# Redesigning an antibody Fv against the toxin RelE

The target is RelE from Alphaproteobacteria: MKLVGLEIIEEAQKSHAGAAKRLSAWKAEVASKTTVWKSFQDIRNRYPKTDKVDERYVFDIGGNRYRLIVKVNFVAGIVAVRWFGTHAEYSKIKVAEV

The starting Fv, numbered sequentially along each chain: VH: QVQLQESGAELVRPGASVKLSCKASGYTYTYDVMNWVKQRPGQGLEWIGNIFPYFGRTNYNQKFKDKATLTVDKSSNTAYIQLSSPTSEDSAVYYCTRTEDYKTYWGQGTTLTVSA VL: DIQLTQSPALMSASPGEKVTMTCSASSSVLNVYWYQQKPRSSPKPWIYLANRLYSGVPARFSGSGSGTSYSLTISSMEAEDAATYYCQQRDGYPPTFGGGTKLELK

All structures and effects on binding here come from computation, not experiment.

## VH Y31→I

Is the VH Y31→I variant a stronger or weaker predicted binder than the starting design?

Result: Weaker. In CDR-H1, the tyrosine rests against target E97 and V98. With isoleucine, the complex cannot be modelled reliably. A branched, wholly nonpolar side chain may suit this spot poorly. The starting design stays.

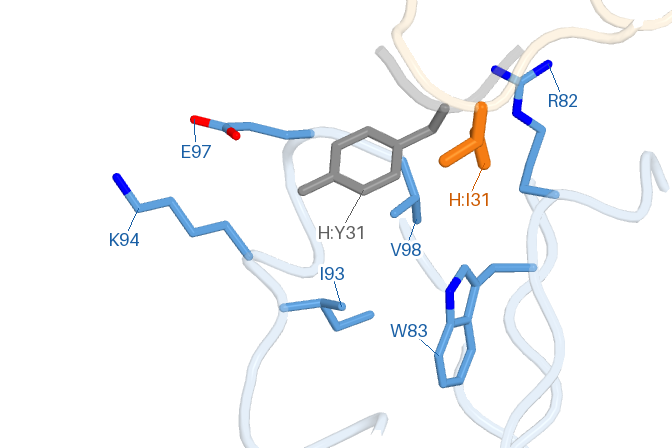
VH Y31→I near target W83, E97 and V98, with the old side chain gray, the new one orange and target residues blue. Only one of the repeated predictions is pictured each time, with dashes for its possible hydrogen bonds; the text goes by what most predictions agree on, which may be fewer bonds.

## VH D101→Q and VL Y33→D

What is your verdict on VH D101→Q with VL Y33→D: a predicted help, a hindrance, or neither?

Result: A hindrance. VH D101, in CDR-H3, forms salt bridges with target K71 and R82, while VL Y33 only grazes target V4. The variant's placement is uncertain. Neutral glutamine cannot form salt bridges, a plausible cost, but the VL swap may also contribute. Neither is kept.

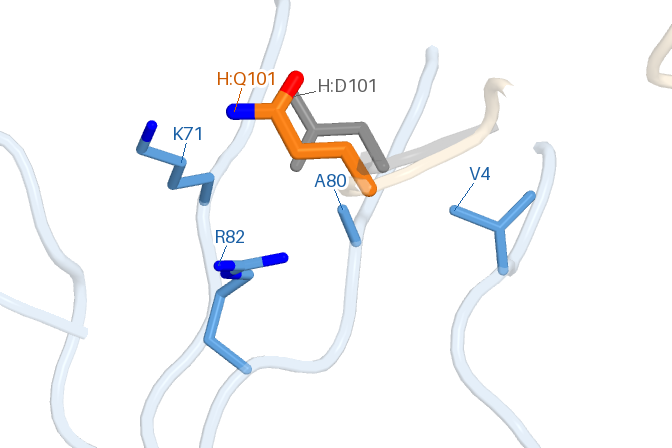
VH D101→Q with target K71, A80 and R82.

## VL N31→I

Is VL N31→I a good or bad idea for binding?

Result: A bad idea; predicted binding drops. This CDR-L1 asparagine just brushes target K2, and isoleucine leaves no dependable model of the complex. So faint a contact does not explain the loss. Asparagine stays.

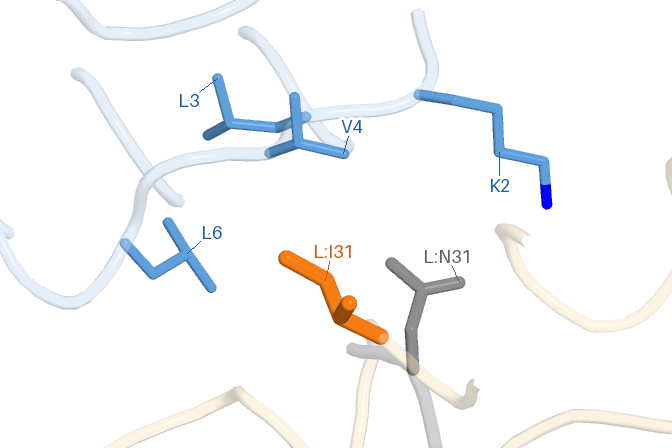
VL N31→I with target K2, V4 and L6.

## VH N59→E

Does VH N59→E make a stronger or weaker binder than the best design so far?

Result: Weaker, by prediction. VH N59, in CDR-H2, lightly touches target E11. The variant has no trustworthy binding position, but putting one glutamate beside another could well cause repulsion. The swap is dropped.

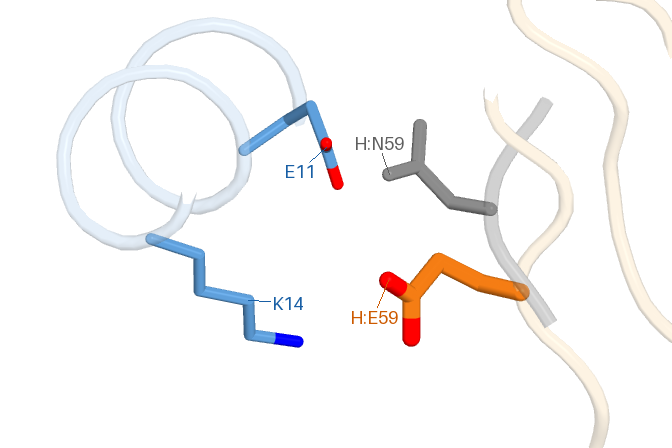
VH N59→E with target E11 and K14.

## VL N31→G and VL Y93→F

Would you expect VL N31→G with VL Y93→F to help, hinder, or do neither?

Result: A large predicted hindrance. VL N31 skims target K2, and VL Y93, in CDR-L3, lies against helix residues E10 and K14 of the target. How the variant sits is unclear. Losing the tyrosine hydroxyl beside charged residues may matter, as may glycine's flexibility. Both swaps are discarded.

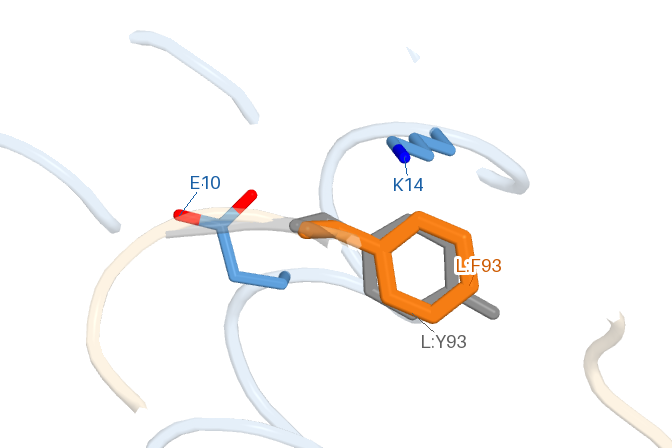
VL Y93→F, laid onto the earlier design's pose, with target E10 and K14.

## VH Y31→Q and VH D32→R

How about VH Y31→Q with VH D32→R: good idea or bad?

Result: A good idea; predicted affinity rises. Glutamine only grazes target E97 and V98, where tyrosine packed. VH D32 had a salt bridge with target R82, whereas arginine lies against R82 and V98, bringing like charges close. Its long side chain may offer useful packing, but these contacts do not readily explain the gain, and neither swap can be credited alone. Both carry forward.

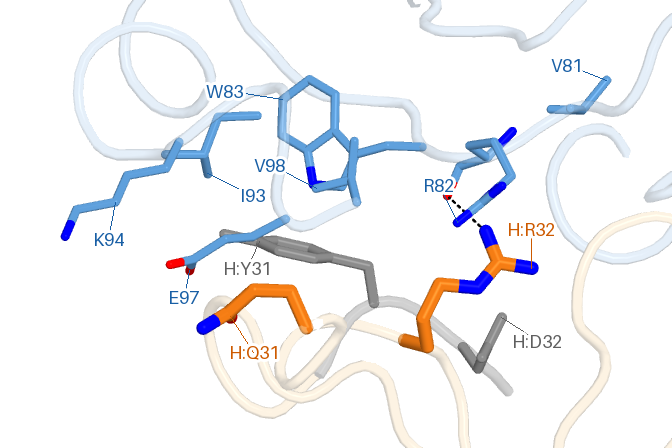
VH Y31→Q and D32→R with target R82, E97 and V98.

## VL R52→K and VL Y93→W

Is the variant with VL R52→K and VL Y93→W stronger or weaker than the best design so far?

Result: It is modelled as weaker. VL R52, in CDR-L2, now hydrogen-bonds to the backbone of target A76 and leans on I78; lysine makes no lasting contact. Tryptophan keeps the packing of VL Y93 on target E10, E11 and K14 but loses its packing and backbone hydrogen bond at E7. New contacts elsewhere, including VH T30 with target E97, apparently fail to compensate. Neither swap stays.

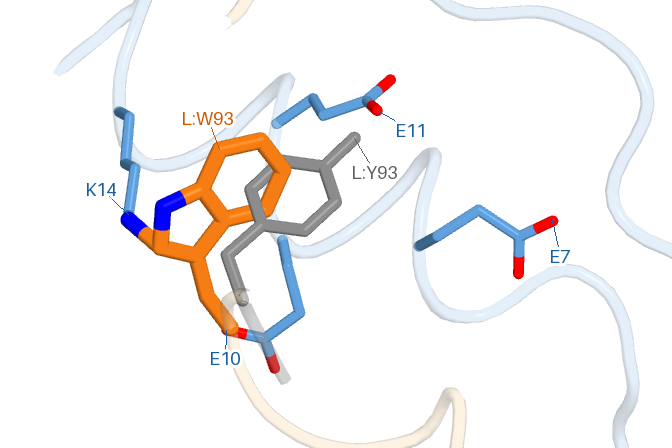
VL Y93→W with target E7, E10, E11 and K14.

## VH T28→D and VL L30→G

Your verdict on VH T28→D with VL L30→G: help, hindrance, or neither?

Result: A predicted hindrance. Neither residue at VH 28 holds on to the target. VL L30 sits against target A31, a nonpolar contact that glycine cannot supply, and VL Y93 also lets go of target E7. These losses may account for the drop. The pair is set aside.

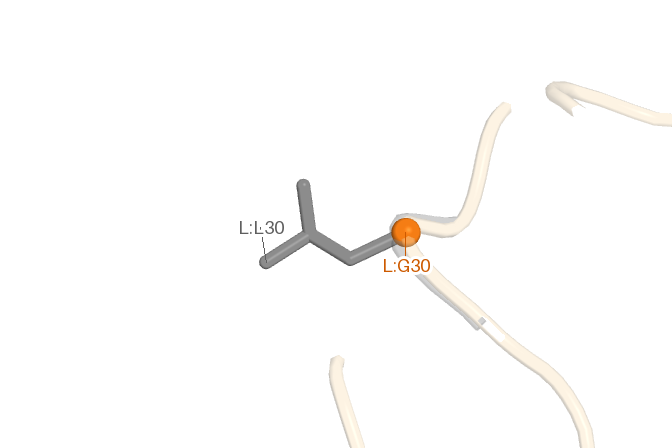
VL L30→G, with the old binder laid onto the new pose and no target residue near enough to draw.

## VH R57→P and VH N59→S

Is pairing VH R57→P with VH N59→S a good or bad idea?

Result: A bad idea; predicted binding falls sharply. VH R57 forms salt bridges with target E11 and E89, while proline merely rests on E11. Serine hydrogen-bonds to E11, where asparagine packed. VH Y54 also loses target I93, and VL Y93 loses target E7. Removing the positive charge seems the likeliest cost, though proline may also distort CDR-H2. Neither is kept.

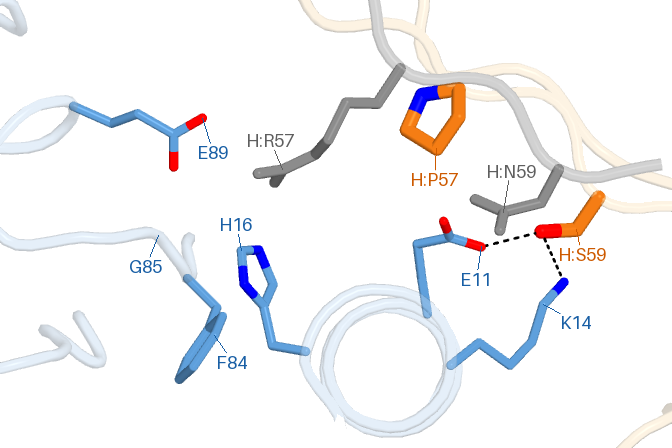
VH R57→P and N59→S with target E11, K14 and E89.

## VL L30→E and VL R52→E

Do VL L30→E and VL R52→E give a stronger or weaker binder?

Result: A weaker one is predicted. VL E30 touches target L6 in place of A31, putting a charge against a nonpolar residue. VL E52 gains a salt bridge with target K2 but gives up arginine's hold on A76 and I78. A new salt bridge does not guarantee a net gain, and the pair is dropped.

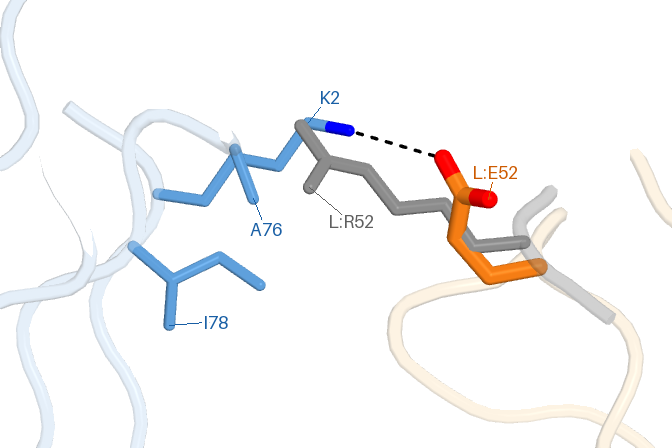
VL R52→E with target K2, A76 and I78.

## VH V33→G

Would you call VH V33→G a help, a hindrance, or neither?

Result: A help, by prediction. Valine has no stable contact with the target, whereas glycine's backbone hydrogen-bonds to target E7. VH Q31 now packs against target I8 and W83 and hydrogen-bonds to the backbone of F84. In exchange, VH Y29, R32 and F52 lose packing on target E97, R82 and I8, respectively. Removing the side chain probably lets CDR-H1 settle closer. Glycine carries forward.

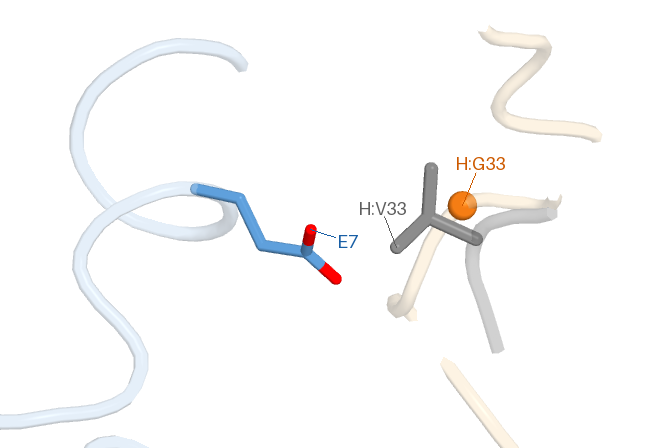
VH V33→G with target E7, the old binder laid onto the new pose.

## VH Y29→N and VL R52→N

Good idea or bad: VH Y29→N with VL R52→N?

Result: Bad; expected affinity declines. VH Y29 hydrogen-bonds to target W83 and packs on W83 and V98, while asparagine instead bonds to the backbone of R82. VL N52 scarcely reaches target K2, abandoning A76 and I78. Both shorter side chains lose packing, which seems to outweigh a new bond from VH Y27 to the backbone of target E97. Both are left behind.

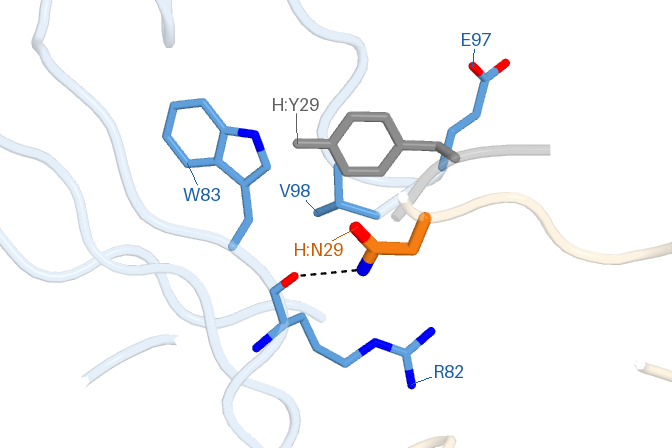
VH Y29→N with target R82, W83 and V98.

## VH G33→W and VH Y54→Q

Is the variant with VH G33→W and VH Y54→Q stronger or weaker than the best design so far?

Result: Far weaker, as modelled. Beforehand, the VH G33 backbone hydrogen-bonds to target E7, and VH Y54 to target E89. Afterward, no reliable arrangement emerges. Tryptophan may crowd the approach to E7, and glutamine may fall short of E89. Neither is adopted.

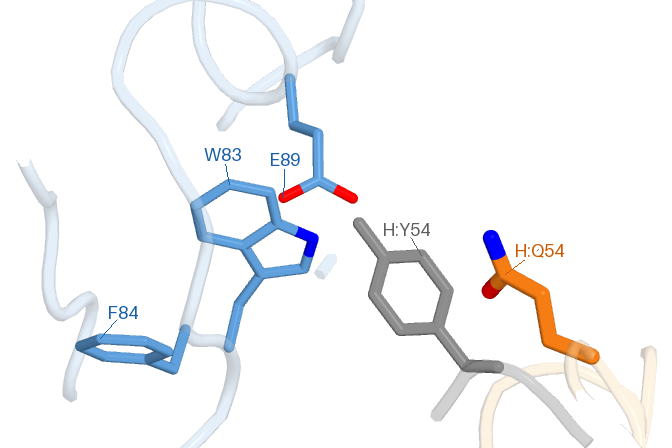
VH Y54→Q, laid onto the earlier design's pose, with target W83, F84 and E89.

## VH G33→P and VH F52→L

What is your verdict on VH G33→P with VH F52→L?

Result: A major predicted hindrance. Proline, which has no backbone NH to donate, loses the hydrogen bond to target E7. Leucine loses phenylalanine's packing on E7 and E11. The binder shifts: VH Q31 leaves target I8, W83 and F84 and, with VH T30, engages E97. Either swap could loosen the grip on the helix, and both are discarded.

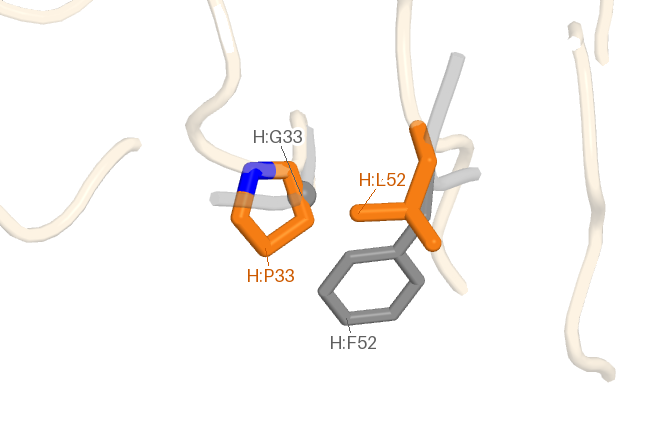
VH F52→L and G33→P, with the old binder laid onto the new pose and no target residue near enough to draw.

## VH F52→Y and VL N31→G

Is VH F52→Y with VL N31→G a good or bad idea?

Result: A bad idea; computed binding weakens. Tyrosine preserves the packing on target E7 and E11 and adds a hydrogen bond to E7, while VH D101 gains packing on target R82. However, glycine loses the faint touch on target K2, and VL L49 comes away from K2 and I78. The cost may lie on the VL side, since every variant replacing VL N31 fares worse. Neither swap stays.

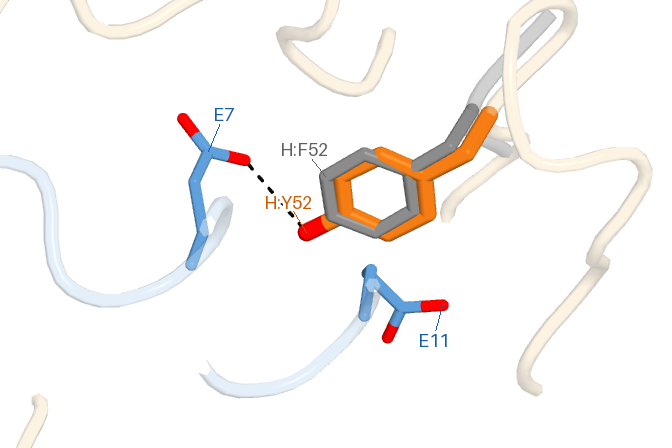
VH F52→Y with target E7 and E11.

## VL N51→D and VL P95→Y

Do VL N51→D and VL P95→Y make a stronger or weaker binder?

Result: Stronger, by prediction. VL 51, in CDR-L2, has no persistent target contact before or after. In CDR-L3, tyrosine just reaches target E7, where proline had no steady contact, and VL Y93 gains packing on target E10. The benefit may come indirectly through loop shape, though these small changes leave the cause open. Both carry forward.

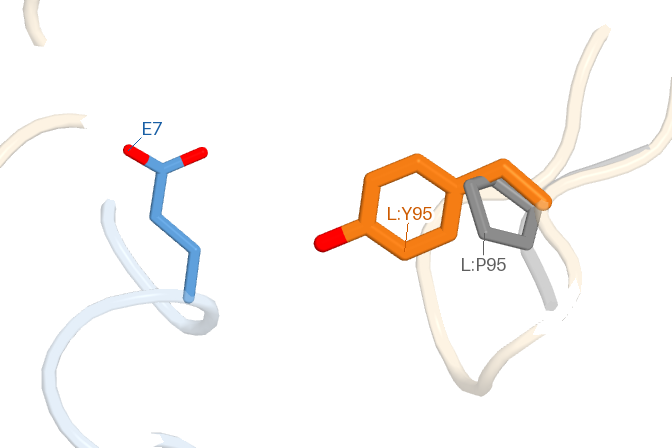
VL P95→Y with target E7.

## What RelE wants from a binder

The best design overall combines VH Y31→Q, D32→R and V33→G with VL N51→D and P95→Y. It is predicted to bind far better than the start, with a confidently modelled interface.

Its sequence: VH: QVQLQESGAELVRPGASVKLSCKASGYTYTQRGMNWVKQRPGQGLEWIGNIFPYFGRTNYNQKFKDKATLTVDKSSNTAYIQLSSPTSEDSAVYYCTRTEDYKTYWGQGTTLTVSA VL: DIQLTQSPALMSASPGEKVTMTCSASSSVLNVYWYQQKPRSSPKPWIYLADRLYSGVPARFSGSGSGTSYSLTISSMEAEDAATYYCQQRDGYPYTFGGGTKLELK

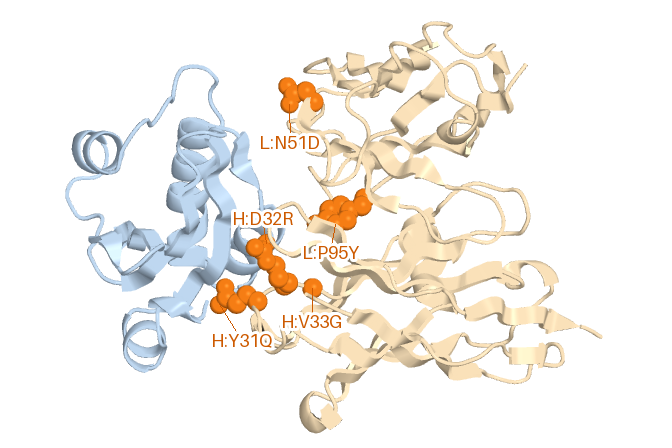
The final complex, with the target pale blue, the binder pale orange and side chains that differ from the start as orange spheres.

Along the target's acidic helix, the predictions favor glycine at VH 33 for a backbone bond to E7, aromatic rings at VH 52 and VL 93, and positive VH R57 and neutral, polar VH N59 facing E11. VH Y54 adds a hydrogen bond to target E89.

On the target's strands, they favor acidic VH D101 against R82 and nonpolar VL L49 over K2, V4 and I78. VH Q31 and R32, supported only as a pair, hydrogen-bond to the backbones of target F84 and V81. Nearby, a long arginine at VL 52 reaches the backbone of target A76, and leucine at VL 30 covers target A31.

The predictions argue against a negative charge at VH 59 and against replacing VL N31. With less certainty, because the swaps come in pairs, they also discourage bulk or proline at VH 33, removing the charge at VH 57 or VH 101, and shortening VL R52.